# Designing a minibinder for a Porphyromonas HU domain protein

The target is an HU domain-containing protein from Porphyromonas, or possibly one domain of it. HU proteins are small bacterial proteins that bind and bend DNA.

Target sequence: MATLPYRLQARKMNVGPKAGKVIYSAAPILGQKVSFHELCKEIADDSTVGTADVKAVLDRLSKVIVRNLKKSLAVDCGDLGTFRPSLTSQSVEDPKEFKTSMIAPARVVFTPRMEFKNSLRECGFVLVRPGEDNPEGQEGSGTPTPNGGSNSGEQGSQGGGL

The binder is a helical miniprotein of 63 residues.

Starting sequence: SEWESMKDPEKLVDYAEKKAKEAGDKDLEALVKIARKILKKSPSPKVRRLVIIVARTVLSSLS

A model of the two together, with the target as the first chain:
């Protein structure tokens, strides 16, 4: 069973009912990024399909996606998910008062396929304490321990982390 | 549509090529040509899945 390393991240609340308190939440610890070249090489994995072939198809696919976004079309990329253009604007009560300048710059939104979103659902989590090395693809080794001091709530996470 | 249930990458690429040619869309024709070139190289399962994604994207772009 795979585990994902995390650290505790402290935040001081500036407003609201918790103003002035420090609260903690999990933050991910990421390994080194897989480069685009390394990804293409991994996909090309057999001796008859070269890394350059994979790069060529992905480059062309990217251009096709952009072309369709510019036509105000959503693009269904199968098992990966869907790209779509999106925009937001200021609001008016009278349609005659709406101006194009009220529209924020258009954005690209990507919605991953549900299976892709759920790919990590069964992963466990491991706390990496300050000063420890990040577990590289191994089962977690640290005892979950909150960092960064006390709150009004129950403290101490020895044996009670995840 | 008929292609949404296809799982065979060769059939998907054949269908995508037909539709791109019918539309006269040179960019989509070029993309399908690359995908077919890849299929002819006896690709791994990972590469075959990439080809399926590409072909479905072409067909979605034409619908």
């Amino acid at each position: 069973m795979a585990t994902l390393p995390y650290r505790l991240q402290a935040r001081k609340m500036n407003v609201g009912p918790k103003a002035g308190k420090v609260i903690y939440s999990a933050a991910p610890i990421l390994g080194q990024k897989v480069s685009f070249h390394e990804l293409c090489k991994e996909i090309a994995d057999d001796s008859t399909v070269g890394t350059a072939d994979v790069k060529a198809v992905l480059d062309r696919l990217s251009k096709v996606i952009v072309r369709n976004l510019k036509k105000s079309l959503a693009v269904d990329c199968g098992d990966l998910g869907t790209f779509r253009p999106s925009l937001t604007s200021q609001s008016v009560e009278d349609p005659k008062e709406f101006k194009t300048s009220m529209i924020a710059p258009a954005r690209v939104v990507f919605t991953p396929r549900m299976e892709f979103k759920n790919s990590l659902r069964e992963c466990g989590f491991v706390l990496v304490r300050p000063g420890e090395d990040n577990p590289e693809g191994q089962e977690g080794s640290g005892t979950p321990t909150p960092n960064g001091g006390s709150n009004s709530g129950e403290q101490g996470s020895q044996g009670g982390g995840l | 549509s008929e292609w949404e249930s296809m799982k065979d990458p060769e059939k998907l690429v054949d269908y995508a090529e037909k539709k791109a040619k019918e539309a006269g869309d040179k960019d989509l024709e070029a993309l399908v040509k690359i995908a077919r070139k890849i299929l002819k190289k006896s690709p791994s399962p990972k590469v075959r899945r990439l080809v399926i994604i590409v072909a479905r994207t072409v067909l979605s772009s034409l619908s």

The target's site combines helical hydrophobic residues (Ile43, Val49, Val57, Leu61, Val64), nearby charges (Asp53, Arg60, Arg67) and a stretch of strand and loop from Asp76 to Leu80. The binder meets it mainly with helices 2 and 3.

Every structure and every effect on binding described here is predicted by computation, and none is measured. Each trial mutates the baseline, meaning the best design so far, and is compared with it. Mutated positions always belong to the binder.

## Asp25→Glu/Asp27→Asn

Binder Asp25, in a loop, and Asp27, in helix 2, both form salt bridges with target Arg67. What happens when one lengthens and the other loses its charge?

The variant is a far poorer predicted binder, and the baseline stays. No reliable complex emerges, so its contacts are unknown. Weaker pairing with Arg67 is a possible cause, but the mutations cannot be separated.

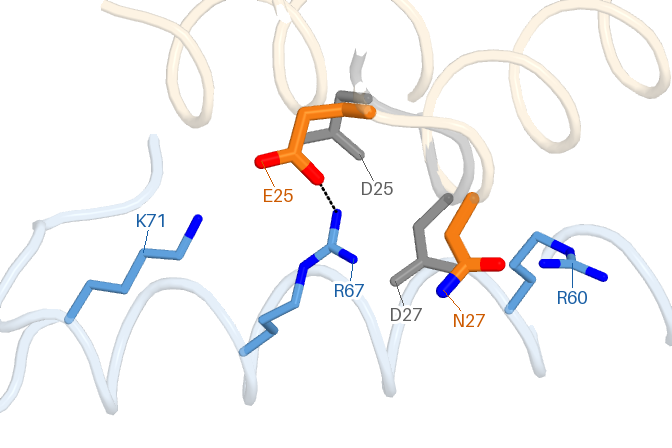
Asp25→Glu/Asp27→Asn near target Arg60, Arg67 and Lys71, with old side chains in gray, new ones in orange and target residues in blue. The close-ups each come from a single predicted structure, whose polar contacts are dashed; the text goes by what most predictions agree on, which may be fewer bonds.

## Arg49→Phe

Arg49, in binder helix 3, lies against target Asp79 and forms a salt bridge with it. How does an aromatic ring compare?

It outperforms the baseline in silico and is carried forward. Phe49 still packs against Asp79, without the charge pairing. Elsewhere, binder Lys46 meets target Ile43, while binder Lys41 loses a backbone hydrogen bond to Thr48 and Val47 leaves Val49. Packing may be an adequate replacement for an exposed salt bridge here, though the contacts do not clearly explain the gain.

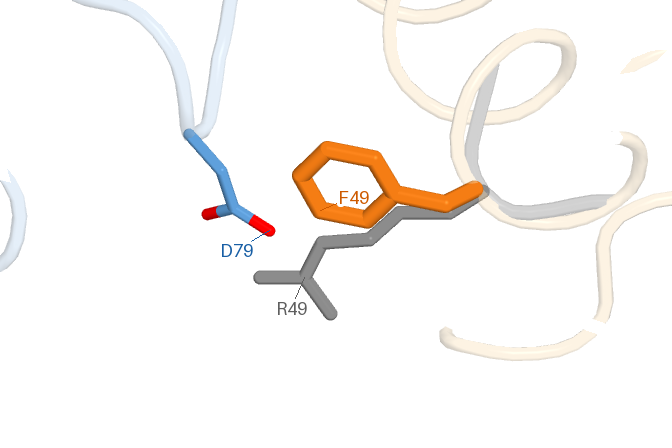
Arg49→Phe beside target Asp79.

## Lys18→Arg/Ile34→Lys

Lys18, in helix 1, has no lasting target contact, while Ile34, in helix 2, rests on target Ala56 and Val57. What do basic replacements do?

Predicted binding is about the same, and neither is kept. Arg18 stays off the interface, and Lys34 holds Ala56 but loses Val57. Lysine's hydrocarbon stem may partly stand in for isoleucine.

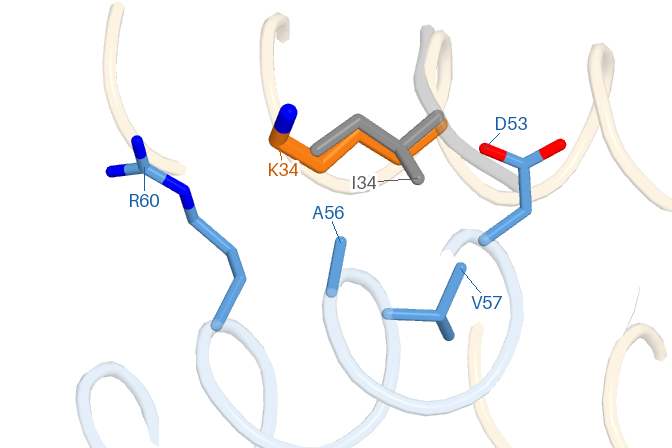
Ile34→Lys near target Asp53, Ala56, Val57 and Arg60.

## Glu4→Arg

Glu4 sits in the binder's N-terminal loop and makes no consistent target contact. Does reversing its charge matter?

The variant scores level with the baseline, which stands. Arg4 finds no steady partner either, probably leaving its charge facing solvent.

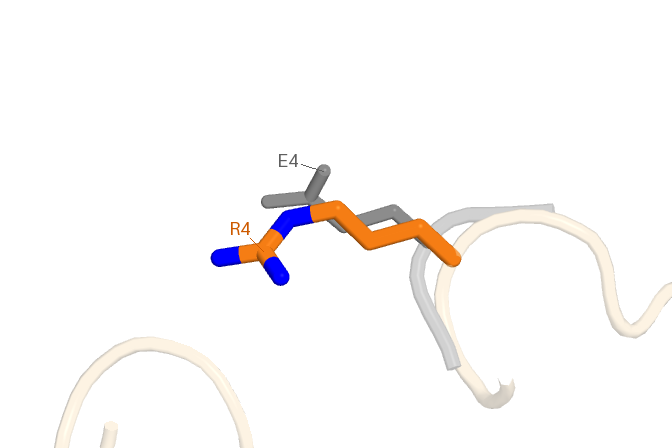
Glu4→Arg, with no target residue close enough to draw.

## Ile52→Arg/Ile53→Val

In helix 3, Ile52 has no stable contact with the target, and Ile53 packs against target Leu80. What comes of making the first charged and the second smaller?

The result is a better predicted binder and becomes the baseline. Arg52 forms a salt bridge with target Asp79, which lost its partner at binder position 49. Val53 touches both Cys77 and Leu80. Target Val57 also gains binder Leu31 and loses Ile38. The restored charge pair, a closer fit against the strand, or both could account for the gain.

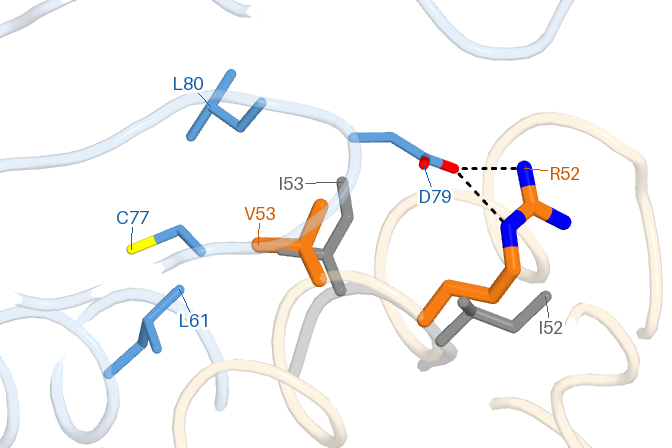
Ile52→Arg/Ile53→Val near target Leu61, Cys77, Asp79 and Leu80.

## Ser5→His

Ser5, another N-terminal loop residue, has no regular partner on the target. Does a larger polar side chain change anything?

The model finds binding about equally likely, so Ser5 stays. His5 makes no lasting contact, apparently sitting too far from the interface.

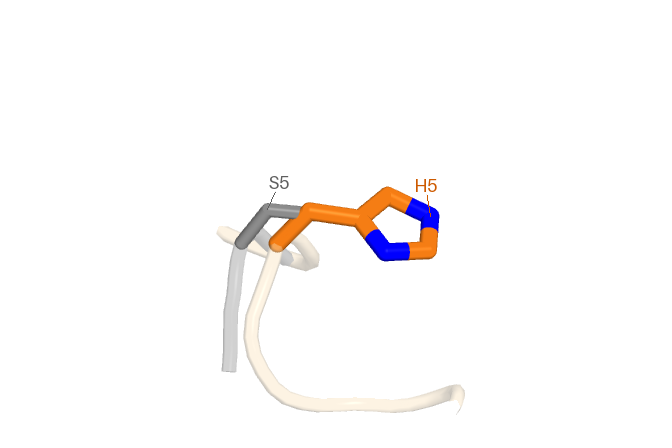
Ser5→His, with no target residue within drawing range.

## Lys41→Met

Lys41, in helix 2, forms a salt bridge with target Asp53. How does an uncharged chain of similar length fare?

Expected affinity is essentially unchanged, and the mutation is dropped. Met41 gives up the bridge and packs against target Val49. The new packing may offset the loss, and binder Lys37 may be enough to satisfy Asp53.

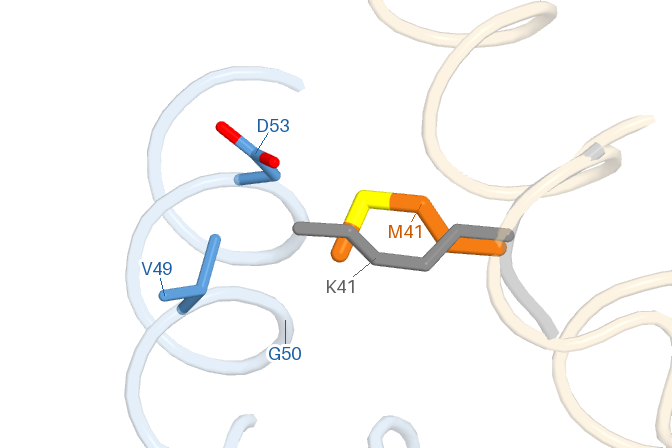
Lys41→Met near target Val49, Gly50 and Asp53.

## Asp27→Met/Leu50→Tyr

Binder Asp27 pairs with target Arg67, and Leu50, in helix 3, sits against target Val57. What follows from removing that charge and enlarging the leucine?

The variant scores far below the baseline and is discarded. The model cannot place it with confidence. Methionine cannot form a salt bridge, and tyrosine may be too bulky for the hydrophobic patch, so either could be responsible.

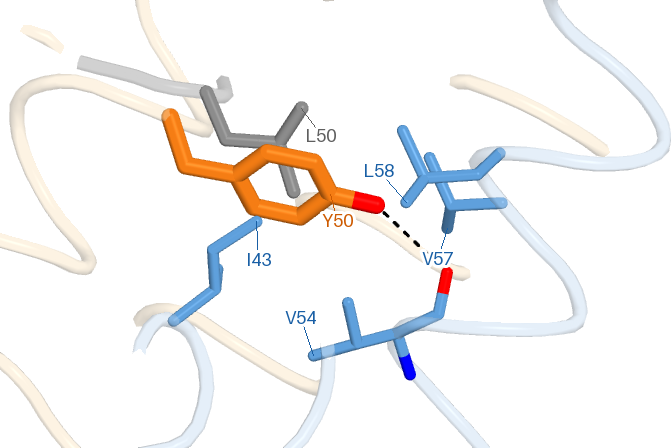
Leu50→Tyr near target Ile43, Val54, Val57 and Leu58.

## Lys46→Ala

In the baseline, Lys46 of helix 3 packs against target Glu42 and Ile43, hydrogen-bonds to the Glu42 backbone and forms a salt bridge with Asp45. What does trimming it to alanine do?

It makes no real difference in silico, and Lys46 remains. Ala46 retains only the Ile43 contact. The polar interactions probably add little because water competes for them at the interface rim.

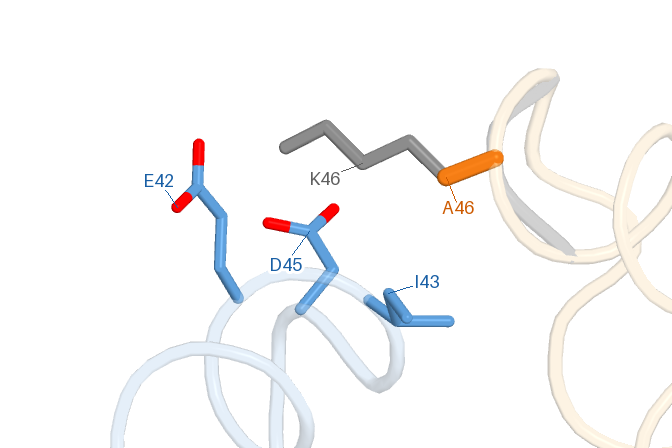
Lys46→Ala beside target Glu42, Ile43 and Asp45.

## Arg56→Phe/Thr57→Ala

Further along helix 3, Arg56 touches target Gly78, and Thr57 packs against Leu61 and Cys77. How does a ring followed by a small side chain perform?

The pair is expected to enhance affinity and joins the baseline. Phe56 spreads across target Asp76, Cys77 and Gly78. Ala57 gives up threonine's packing but makes a backbone-to-backbone hydrogen bond with Asp76. Binder Ile38 regains target Val57, and binder Glu4 comes near the like-charged Asp76.

Glycine leaves the strand's backbone open to a flat ring, and alanine may let the helix approach more closely. The credit belongs to the pair.

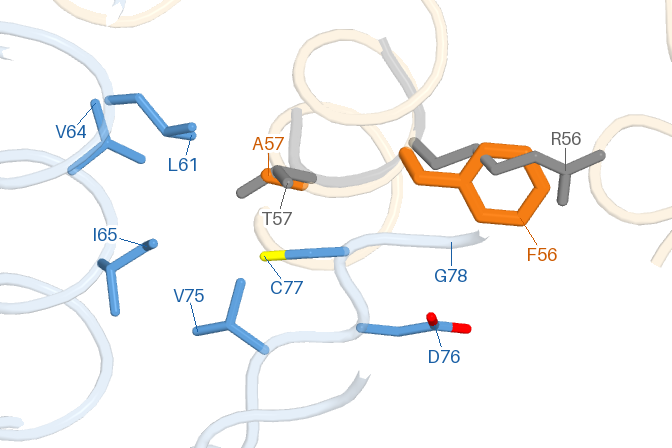
Arg56→Phe/Thr57→Ala near target Leu61, Asp76, Cys77 and Gly78.

## Ser42→Arg/Ser60→Pro

Loop residue Ser42 only grazes target Asp45. Ser60, in helix 3, packs against target Asp76 and hydrogen-bonds to its backbone. What do arginine and proline do here?

By the model, the variant is much less likely to bind, and it is set aside. Arg42 merely brushes target Asp46, Ser47 and Thr48, while Pro60 has no steady contact. Binder Phe56 loses Asp76 and Lys37 loses its packing on Asp53, although Leu50 reaches Leu58. Proline lacks serine's hydroxyl and disrupts helices, making it the likelier cause, but it is not tested alone.

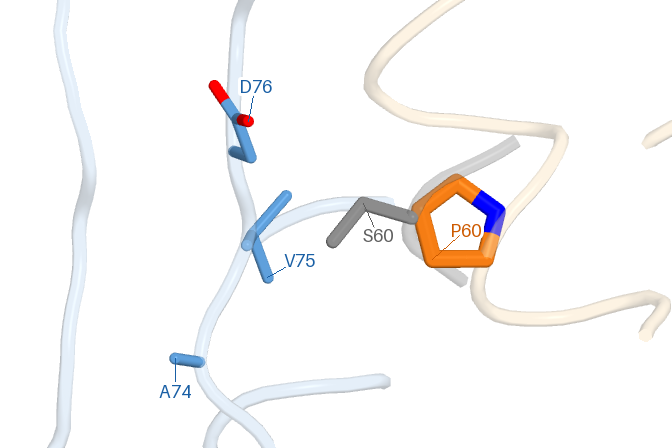
Ser60→Pro beside target Ala74, Val75 and Asp76.

## Lys37→Arg/Lys41→Tyr

Both helix 2 lysines form salt bridges with target Asp53, and Lys37 also packs against it. What if only position 37 stays positive?

The variant performs much like the baseline in silico and is not adopted. Arg37 keeps the bridge, while Tyr41 has no consistent contact. Binder Ile34 picks up target Asp53, and Ile38 and Leu50 reach Val54. As with Met41, the charge at position 41 appears dispensable.

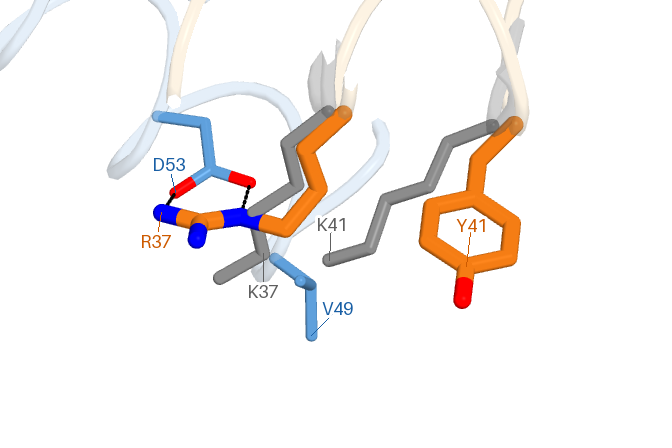
Lys37→Arg/Lys41→Tyr near target Val49 and Asp53.

## Asp27→Glu/Val47→Ile

Binder Asp27 bridges to target Arg67, and Val47, in helix 3, touches target Ile43. What does one more carbon on each achieve?

Predicted affinity holds steady, and so does the baseline. Glu27 keeps the bridge and packs against Val64 and Arg67, while Ile47 shifts to Val49. Binder Ile38 and Lys41 also reach Val49, but Lys37 loses Asp53 and Leu31 loses Val57. Both mutations preserve the original chemistry, and the exchanged contacts seem to balance.

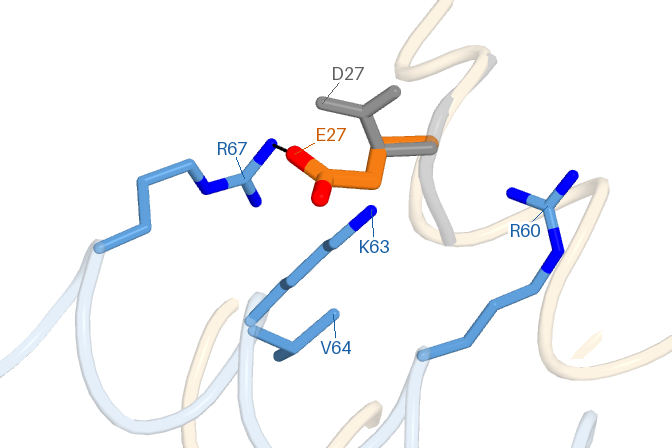
Asp27→Glu near target Arg60, Lys63, Val64 and Arg67.

## Lys46→Glu/Phe56→Arg

Binder Lys46 touches target Ile43 and pairs with Asp45, while Phe56 covers Asp76, Cys77 and Gly78. What happens with a reversed charge at 46 and the original arginine at 56?

This combination underperforms in silico and is rejected. Glu46 keeps Ile43 but loses the bridge, and Arg56 touches only Gly78. Binder Leu31 and Ile38 also lose target Leu61 and Val57, respectively. Since Ala46 is tolerated without the bridge, losing the ring is a plausible cause, though an acid near target Glu42 and Asp45 could also hurt.

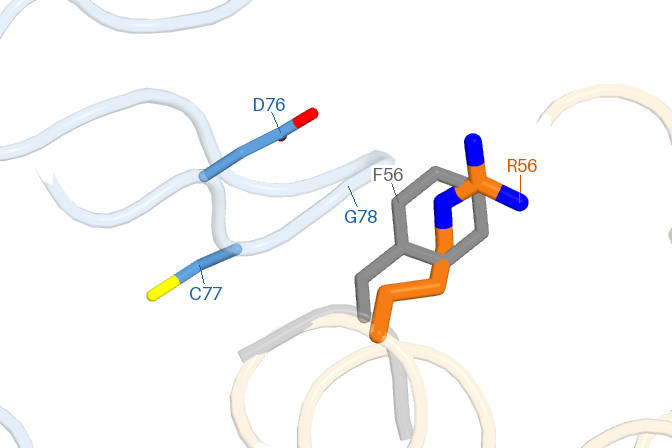
Phe56→Arg beside target Asp76, Cys77 and Gly78.

## Asp25→Glu/Leu50→Gln

Binder Asp25 pairs with target Arg67, and Leu50 packs against target Val57. How do a longer acid and a polar amide fare?

They are expected to reduce affinity sharply, and neither is retained. No dependable binding arrangement is found. Burying glutamine against a hydrophobic surface could be costly. However, Glu25 also appears in the first trial's large predicted drop, so position 50 cannot take the blame alone.

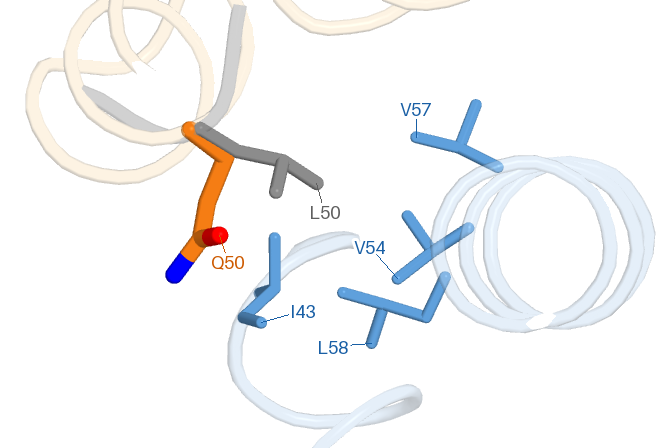
Leu50→Gln, laid onto the earlier design's pose, near target Ile43, Val54, Val57 and Leu58.

## Ile34→Leu/Phe49→Arg

Binder Ile34 rests on target Ala56 and Val57, and Phe49 now touches Asp79 and Leu80. What do an isomer swap and a return to arginine bring?

The variant is a comparable predicted binder, so the baseline is kept. Leu34 preserves isoleucine's contacts, Arg49 bridges to target Glu115, and binder Leu31 loses Val57. The earlier advantage of Phe49 may depend on context: with Arg52 serving Asp79, Arg49 finds another partner. Leu34 could also mask a loss.

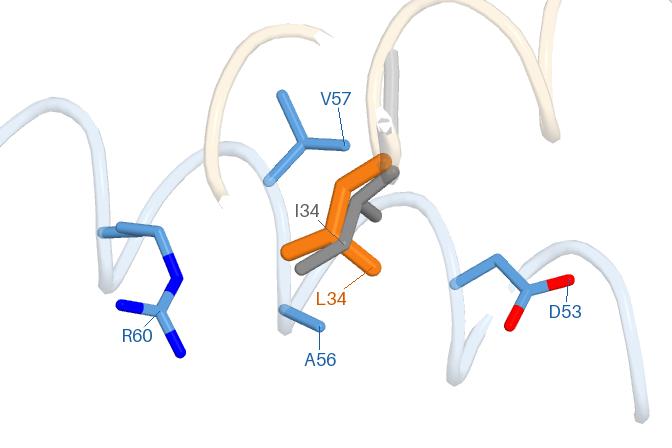
Ile34→Leu near target Asp53, Ala56, Val57 and Arg60.

## Asp25→Ser/Ala30→Gly

Binder Asp25 forms a salt bridge with target Arg67, and Ala30, in helix 2, just brushes target Arg60. What does shrinking both do?

The variant scores about even with the baseline and is not carried forward. Ser25 has no lasting contact, and Gly30 still skims Arg60. Binder Asp27 gains a salt bridge and a backbone hydrogen bond with Arg60, and Leu50 reaches Val54. Meanwhile, Leu31 loses Leu61 and Val64, and Ile34 loses Ala56. The charge at 25 seems replaceable, perhaps because Asp27 compensates.

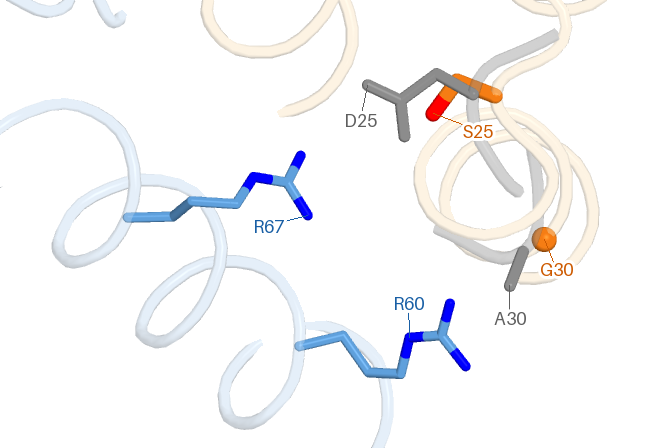
Asp25→Ser/Ala30→Gly near target Arg60 and Arg67.

## Ala35→Ile

Ala35, in helix 2, scarcely reaches target Val57. How does a larger hydrophobic residue compare?

Modelled binding hardly moves, and Ala35 stays. Ile35 packs against Val57, and binder Lys46 gains a bridge to Glu42. However, Leu31 loses target Leu61 and Val64, and Ile34 loses Ala56. The added bulk may nudge the helix, trading existing packing for new.

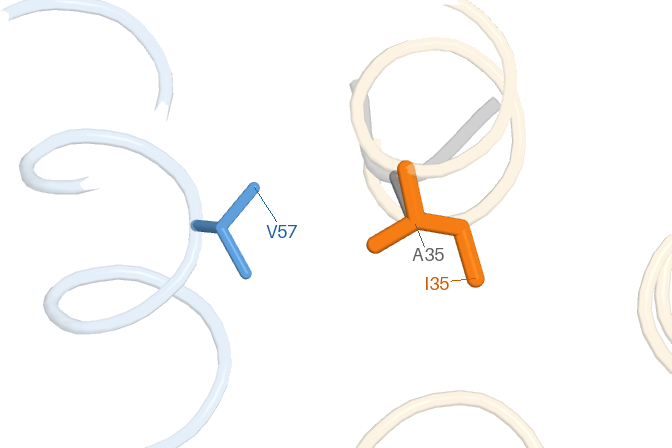
Ala35→Ile beside target Val57.

## Leu28→Trp/Val47→Gln

Leu28, in helix 2, packs against target Val64, and Val47 against target Ile43. What do a large ring and a polar side chain do at these opposite ends of the interface?

The variant is a poorer predicted binder and is not kept. Trp28 still touches Val64. Gln47 packs against Ile43 and Val49 and hydrogen-bonds to Ser47 and the backbones of Ile43 and Ala44, all on the target. Despite further gains, binder Leu31 loses Val64, Ile38 loses Asp53, and Ser61 loses its hydrogen bond to Asn68. Tryptophan may crowd its neighbors, or glutamine's bonds may not repay the cost of shedding water.

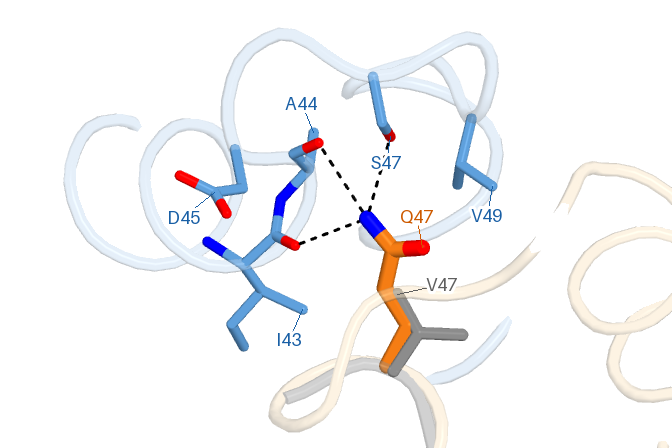
Val47→Gln near target Ile43, Ala44, Asp45, Ser47 and Val49.

## The resulting design

The best design carries Arg49→Phe/Ile52→Arg/Ile53→Val/Arg56→Phe/Thr57→Ala, all in helix 3. It is a far better predicted binder than the start, with a confidently modelled interface.

Final sequence: SEWESMKDPEKLVDYAEKKAKEAGDKDLEALVKIARKILKKSPSPKVRFLVRVVAFAVLSSLS

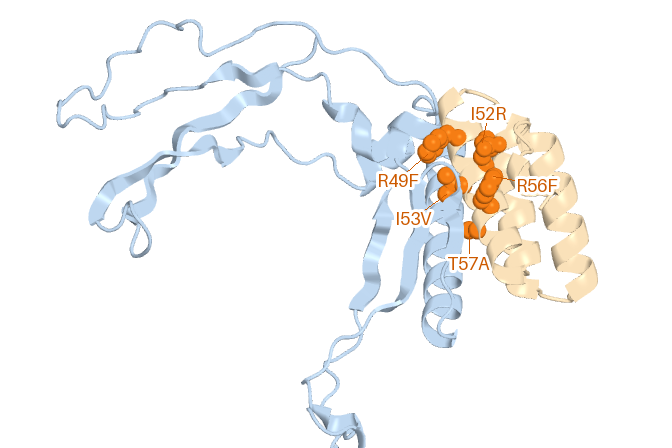
The final complex, with the target in pale blue, the binder in pale orange and side chains that differ from the start as orange spheres.

## What this target wants from a binder

The predictions favor aliphatic side chains at binder positions 28, 31, 34, 38, 47 and 50, covering the target's helical surface from Ile43 through Val57 to Val64. Position 34 is fairly tolerant, and extra bulk at 35 brings no gain.

Along target Asp76 to Leu80, they favor close packing by helix 3: rings at 49 and 56, small residues at 53 and 57, and arginine at 52 to pair with Asp79. Most of these arrive in pairs, and the benefit of Phe49 may depend on its neighbors. Binder Ser60 and Ser61 supply hydrogen bonds to target Asp76 and Asn68.

An acid at binder position 27, facing target Arg67, is present in every variant that holds its predicted binding. The charges at 25, 41 and 46 appear less important, and the mutations tried at 4, 5 and 18 make little difference.

The predictions argue against proline at 60, tyrosine or glutamine at 50, an uncharged residue at 27 and glutamate at 25, as well as the pairs Glu46/Arg56 and Trp28/Gln47. Each warning comes from a double mutation, so the individual contributions remain uncertain.